Scientist: The target is bacteriophage lambda head decoration protein D: MVSPVLNERFYNGAFLVSEANGTRSRDTVLMKNTGSTDLVLDAGLVLATLTADGSAVPFDNAGTDGSETATCILYGQAIVPAGGEKRVTIVSRDAEVNASELVWADGVDDAGKAAALADLLTQGIVAR

The starting nanobody, numbered sequentially along its chain, is: QVQLVESGGGLVQPGGSLRLSCAASGIIGDILAMGWYRQAPGKQRELVARSYASGYILYADSVKGRFTISRDNDKSTVYLQMNSLKPEDTAVYYCNIKWLPPGSRRGGESWGQGTQVTVSS

Structure prediction before any mutation:
Amino acid sequence: MVSPVLNERFYNGAFLVSEANGTRSRDTVLMKNTGSTDLVLDAGLVLATLTADGSAVPFDNAGTDGSETATCILYGQAIVPAGGEKRVTIVSRDAEVNASELVWADGVDDAGKAAALADLLTQGIVAR
Amino acid sequence: QVQLVESGGGLVQPGGSLRLSCAASGIIGDILAMGWYRQAPGKQRELVARSYASGYILYADSVKGRFTISRDNDKSTVYLQMNSLKPEDTAVYYCNIKWLPPGSRRGGESWGQGTQVTVSS
Repeated sequence: MVSPVLNERFYNGAFLVSEANGTRSRDTVLMKNTGSTDLVLDAGLVLATLTADGSAVPFDNAGTDGSETATCILYGQAIVPAGGEKRVTIVSRDAEVNASELVWADGVDDAGKAAALADLLTQGIVAR
Repeated sequence: QVQLVESGGGLVQPGGSLRLSCAASGIIGDILAMGWYRQAPGKQRELVARSYASGYILYADSVKGRFTISRDNDKSTVYLQMNSLKPEDTAVYYCNIKWLPPGSRRGGESWGQGTQVTVSS
């Protein structure tokens, strides 16, 4: 069996180029997992917040429940247990990020990525 | 300072059509996206359609094929053509705009006051 190569892009904040002081640009948010398997989420994943309860989910440009509007970026790797929930650290405003280091959920195409970057600009998150 | 003026709502029978419009004024800089949301009584506000400056257009599944979003960039106006209306489309419809001031690293978002659409026999 070939061992997987650990990717240094999973370091906390590797996608950041700059940010306002960390207190201003970072928050915590609840992520919920209603599925039957653990969610293993990488640092740099683009997230949305659901209208119903403000919990974070991966950005999905095909959604209508708030998941269609990007609002923040996962700061570090997180595992959200099956059927459980976890508070995670996010970058939610006033930061500059490396666009090539961002992570996207499956199914987000280039048009959806461009839309998410436009969404993040309203938060003061600029992708280069 | 950005003002949004919505119009075109009203009462219509099932199967009918309405055209909503939203004119934006006071915008300094680029429009990143314009769109429409709706909220029925007792329900949460949901996206109906959004048009990004890139040309990307997003529709809610429930309105695809019946509603069409379009923009007149010269007038900073977004339209929603609503065909084949159903009672389920009854809601307050809100205009939303995302914009970026020149030289700024932070954009803005503005909402209209809402216009009522009622689809009823």

Colleague: All structures and binding effects here are computed, and would need confirming by experiment.

Scientist: True or false: glycine in place of the binder's Tyr52 would favor binding.

Colleague: False; it is predicted to disfavor binding. In CDR2, Tyr52 lies against the target's helical Ala115, Ala118 and Asp119, and hydrogen-bonds to Asp119. Glycine has no side chain for either job, which probably explains the loss, though the mutant has no reliable pose.

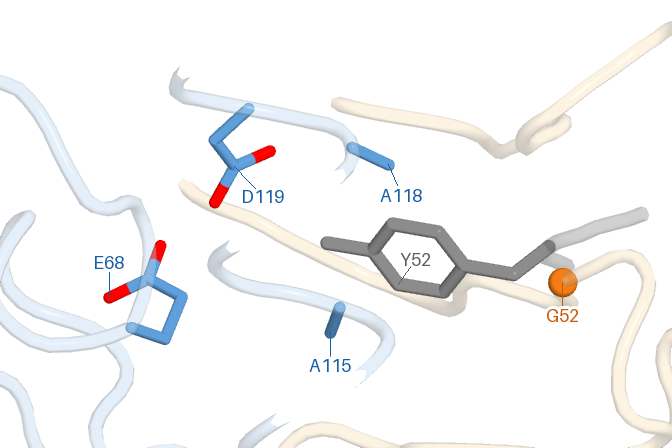
Glycine in place of Tyr52 near target Ala115, Ala118 and Asp119, with old side chains gray, new ones orange and target residues blue. In every panel, a dashed line is a polar contact in that particular model; only those that persist from model to model count as bonds in the text.

Scientist: Could asparagine in place of Tyr52, glutamate in place of Tyr56 and proline in place of Gly108 together weaken the interaction?

Colleague: Yes, they likely weaken it greatly. Tyr56, also in CDR2, covers the target's Ala111 and Ala115 and hydrogen-bonds to its Asn61, while Gly108 in CDR3 only grazes target Thr122. No dependable pose emerges. Losing both rings may leave the alanines uncovered, but no single change can be blamed.

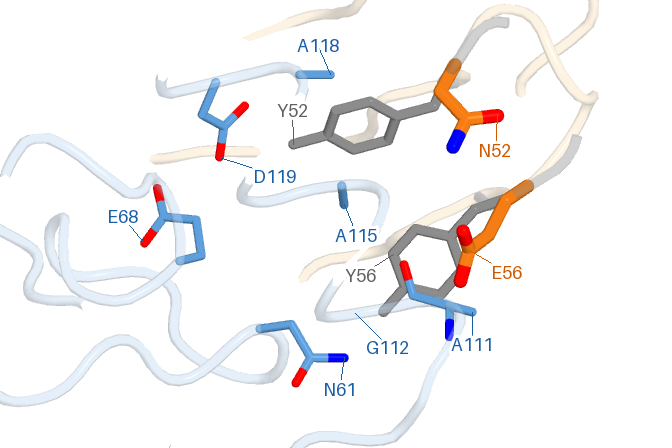
Asparagine at 52 and glutamate at 56, overlaid on the parent's pose near target Asn61, Ala111, Ala115 and Asp119.

Scientist: What is the expected effect of isoleucine in place of Tyr56, proline in place of Leu58 and histidine in place of Arg105?

Colleague: They are expected to diminish binding. Leu58 in CDR2 rests on the target's Asn61 and Glu68, and Arg105 in CDR3 forms a salt bridge with its Glu96. Isoleucine cannot make tyrosine's hydrogen bond and histidine is mostly uncharged, but the pose is uncertain and the effects are inseparable.

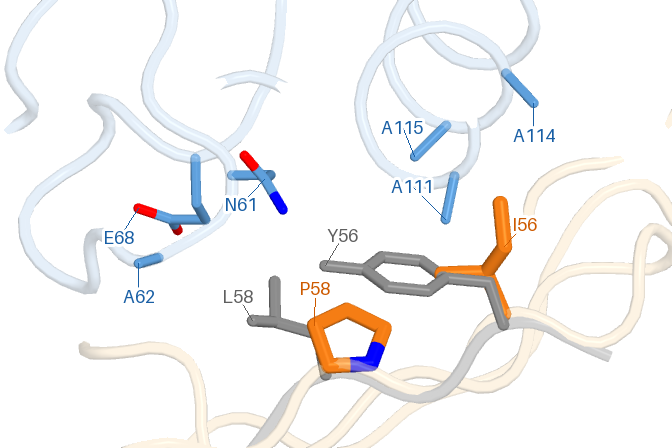
Isoleucine at 56 and proline at 58 near target Asn61, Glu68, Ala111 and Ala115.

Scientist: Does histidine in place of Arg50 loosen the binder's hold?

Colleague: Yes, the predicted hold is much reduced. Arg50 in CDR2 hydrogen-bonds to the target's Thr69 and pairs with its Asp119. Histidine may be too short and too weakly charged to substitute, though no trustworthy pose confirms that.

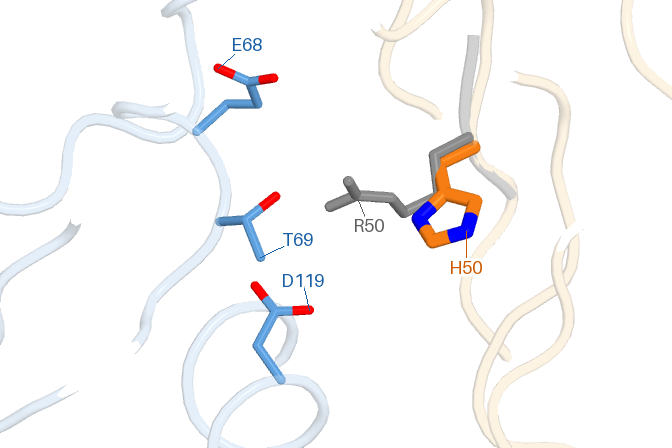
Histidine in place of Arg50 near target Glu68, Thr69 and Asp119.

Scientist: Classify the mutant with arginine in place of Leu58, isoleucine in place of Leu100 and histidine in place of Arg105.

Colleague: Affinity-reducing, by prediction, with an unresolved pose. Leu100 in CDR3 has no steady target contact. Losing Arg105's salt bridge or crowding the target's Asn61 could matter, but neither is isolated.

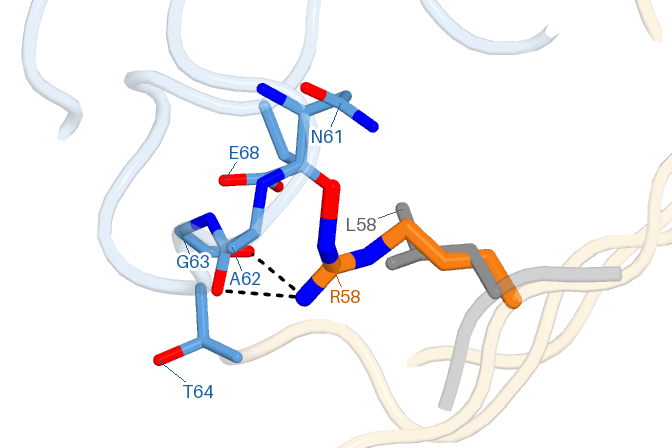
Arginine in place of Leu58 near target Asn61, Thr64 and Glu68.

Scientist: True or false: isoleucine in place of Leu32, arginine in place of Tyr56 and threonine in place of Gly107 would favor binding.

Colleague: False; they are predicted to disfavor it strongly. Leu32 in CDR1 touches the target's Leu121, and Gly107 in CDR3 bonds to that residue backbone to backbone. Threonine might hinder so close an approach, and Tyr56's ring is gone too. Without a credible pose, the cause stays open.

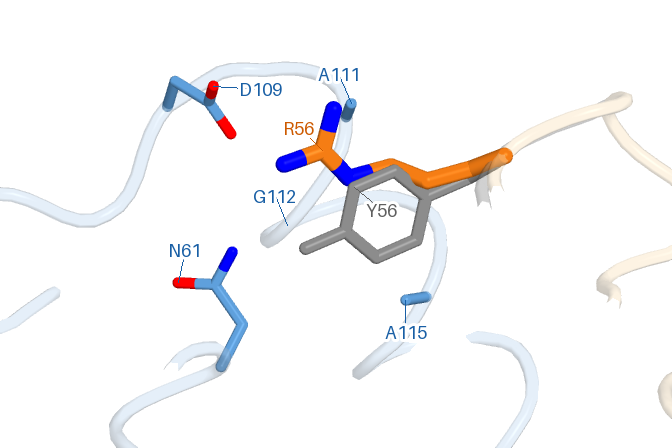
Arginine at 56, overlaid on the parent's pose near target Asn61, Ala111 and Ala115.

Scientist: Could lysine in place of Leu58 weaken the interaction?

Colleague: Unlikely; it should strengthen it. Leucine merely rests on the target's Asn61 and Glu68, whereas lysine hydrogen-bonds to Asn61 and the Glu68 backbone. Its amine seems to suit these polar loops, although Tyr52 loses its packing against target Asp119. This mutant becomes the parent sequence.

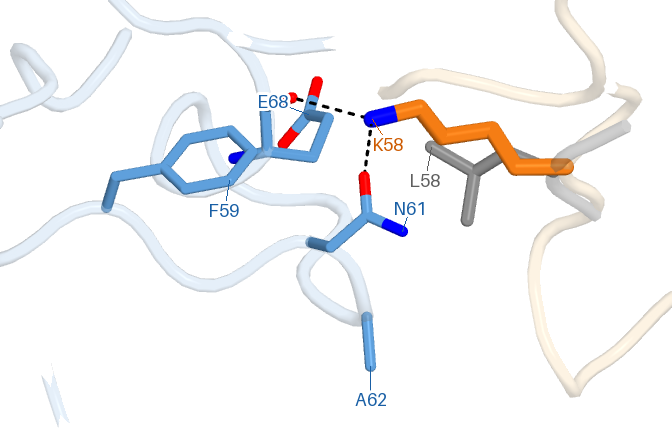
Lysine in place of Leu58 near target Asn61 and Glu68.

Scientist: What should we expect from valine in place of Tyr52, tryptophan in place of Arg105 and lysine in place of Arg106?

Colleague: Greatly diminished binding is expected, and no pose is convincing. Valine lacks Tyr52's ring and hydroxyl, and tryptophan cannot pair with the target's Glu96. Lysine keeps the charge that Arg106 offers target Asp94, but with less reach. Any of these might contribute.

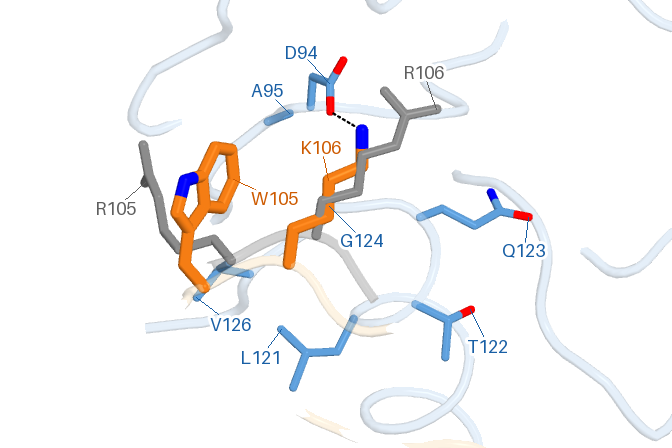
Tryptophan at 105 and lysine at 106 near target Asp94, Gly124 and Val126.

Scientist: Does serine in place of Ala33 reduce the hold?

Colleague: No, the modelled hold becomes firmer, and the parent sequence now carries Ser33. Neither residue at this CDR1 position steadily touches the target. Elsewhere, the binder's Leu47 gains contact with target Thr64, and its Arg106 meets the like-charged target Arg93. The binder's Arg50 loses its bonds to Thr69 and Asp119, and its Arg105 loses the salt bridge to Glu96. These shifts don't explain the gain.

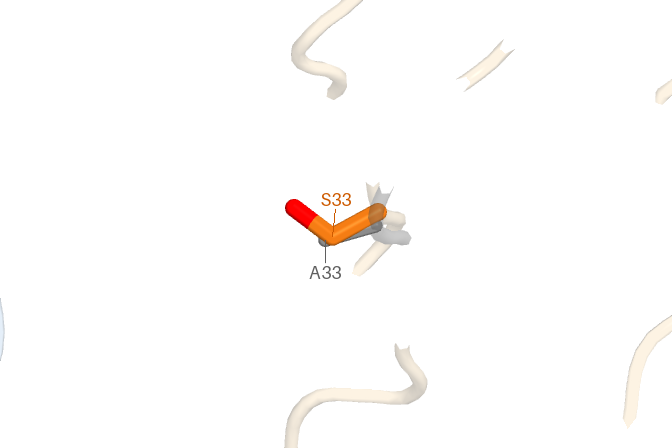
Serine in place of Ala33, with no target residue close enough to draw.

Scientist: How would you classify threonine in place of Ile57, arginine in place of Lys98 and valine in place of Glu109?

Colleague: As affinity-enhancing in the prediction, so all three join the parent sequence. In CDR3, Lys98 pairs with the target's Asp119 and leans on its Thr122. Arginine keeps that packing and trades the salt bridge for hydrogen bonds to Thr122 and the Asp119 backbone, as its several donors allow. The binder's Val109 newly brushes Thr122, while position 57 still makes no steady contact. Arginine is a plausible contributor, but the credit belongs to the set.

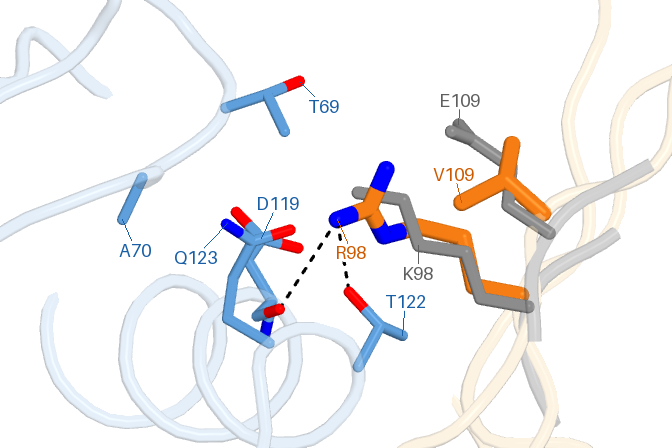
Arginine at 98 and valine at 109 near target Asp119, Thr122 and Gln123.

Scientist: True or false: phenylalanine in place of Leu32 would favor binding.

Colleague: False; it is predicted to disfavor binding. The ring keeps leucine's contact with the target's Leu121 and also reaches its Thr122, but the binder's Arg98 loses its bond to the Asp119 backbone. The extra bulk may disturb that arrangement.

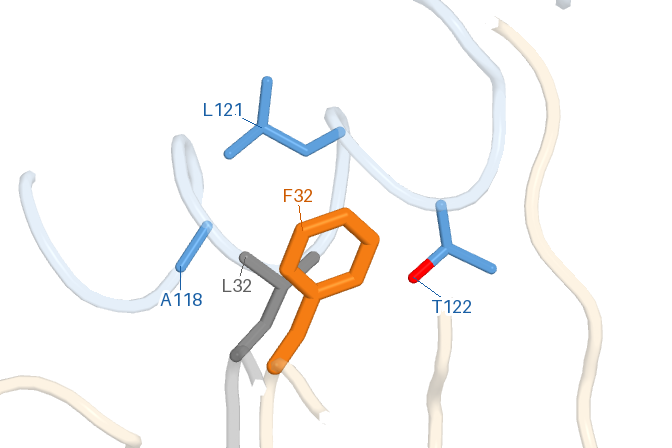
Phenylalanine in place of Leu32 near target Ala118, Leu121 and Thr122.

Scientist: Could glutamine in place of Tyr52, glutamate in place of Tyr56 and arginine in place of Gly107 weaken the interaction?

Colleague: Yes, it likely weakens severely, leaving no reliable pose. Both rings on the target's helix disappear, and a long side chain arrives where Gly107 now bonds backbone to backbone with target Thr122. Their separate costs are unknown.

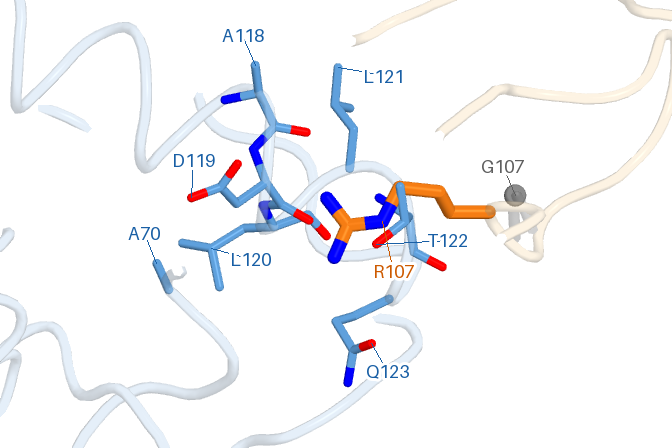
Arginine at 107, overlaid on the parent's pose near target Leu121, Thr122 and Gln123.

Scientist: What is the expected effect of alanine in place of Tyr52?

Colleague: It is expected to diminish binding sharply. The pose is uncertain, but a methyl group can hardly cover the target's Ala115 and Ala118, and cannot hydrogen-bond to its Asp119.

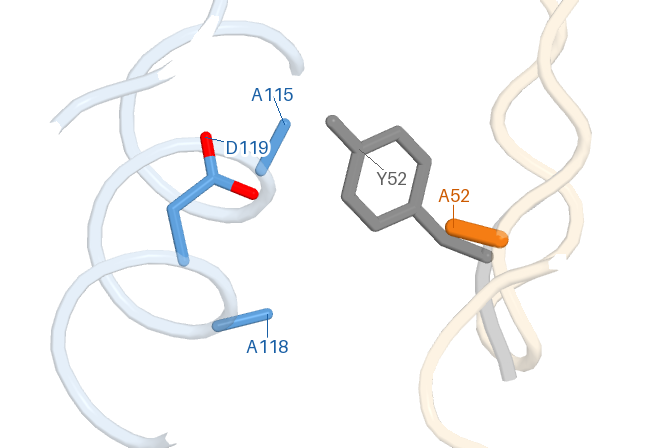
Alanine in place of Tyr52 near target Ala115, Ala118 and Asp119.

Scientist: Does asparagine in place of Tyr52, on its own, loosen the hold?

Colleague: Yes, the computed hold is far weaker. Asparagine still hydrogen-bonds to the target's Asp119, but the binder sits differently, with this residue against Thr122 instead of Ala115 and Ala118. That suggests the bond is insufficient without the ring's packing.

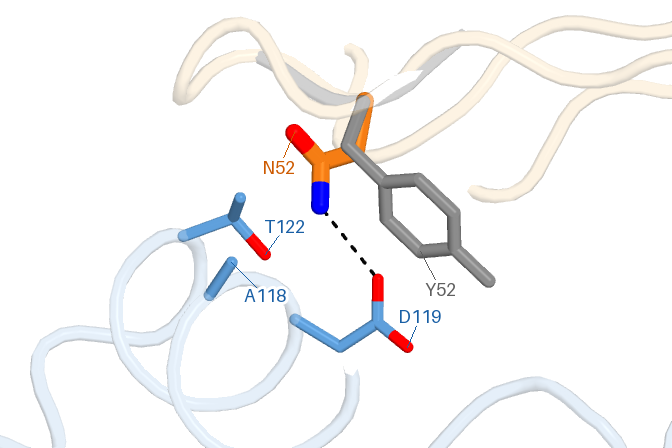
Asparagine in place of Tyr52 near target Ala118, Asp119 and Thr122, with the parent overlaid on the mutant's pose.

Scientist: Classify proline in place of Lys58.

Colleague: About neutral in predicted affinity, so the parent sequence keeps lysine. Proline gives up both hydrogen bonds and only skims the target's Asn61. However, the binder's Arg50 regains its bonds to target Thr69 and Asp119, and its Tyr52 settles against Asp119 again, which may compensate.

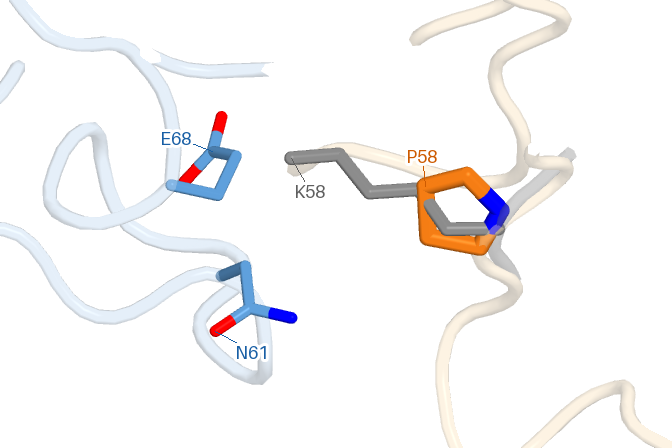
Proline in place of Lys58 near target Asn61 and Glu68.

Scientist: True or false: arginine in place of Tyr56, alone, would favor binding.

Colleague: False; it is predicted to disfavor binding heavily. A flexible, charged side chain probably covers the target's Ala111 and Ala115 poorly and may lose the bond to its Asn61, though no dependable pose shows this.

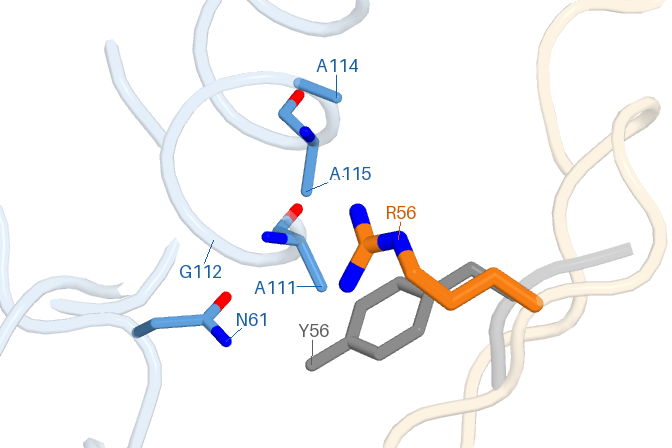
Arginine in place of Tyr56, overlaid on the parent's pose near target Asn61, Ala111 and Ala115.

Scientist: Which design is best overall?

Colleague: The one carrying Ser33, Thr57, Lys58, Arg98 and Val109. It is predicted to bind far better than the start, with a confidently modelled interface: QVQLVESGGGLVQPGGSLRLSCAASGIIGDILSMGWYRQAPGKQRELVARSYASGYTKYADSVKGRFTISRDNDKSTVYLQMNSLKPEDTAVYYCNIRWLPPGSRRGGVSWGQGTQVTVSS

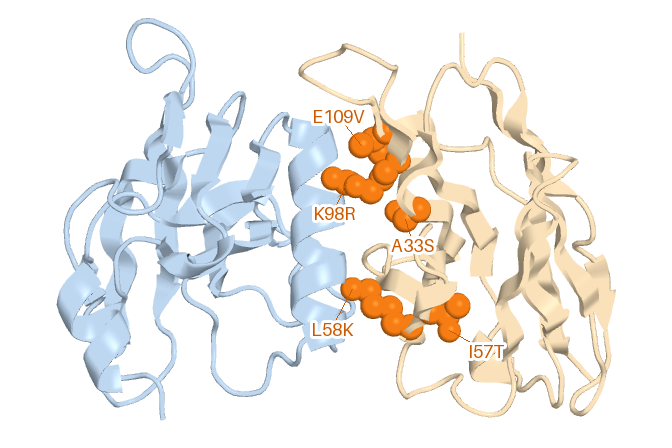
The whole final complex, with the target pale blue, the binder pale orange and side chains that differ from the start as orange spheres.

Scientist: What does this target want from a binder?

Colleague: The predictions favor tyrosines at binder positions 52 and 56, covering the target's helical alanines while hydrogen-bonding to its Asp119 and Asn61. Near the target's Leu121 and Thr122, they favor leucine over phenylalanine at 32, and the best design has Arg98 and the Gly107 backbone supplying hydrogen bonds. Lysine suits 58, though proline does about as well, and serine helps at 33 for unclear reasons. The binder's Arg106 pairs with target Asp94, while its framework residues Gln44, Glu46 and Leu47 meet the target's loops.

The predictions argue against small replacements for Tyr52, arginine at 56 and histidine at 50, even though Arg50 has no steady contact in the final design. Changes at 105, 106 and 107 appear only in combinations that fare worse, so their individual effects remain unknown.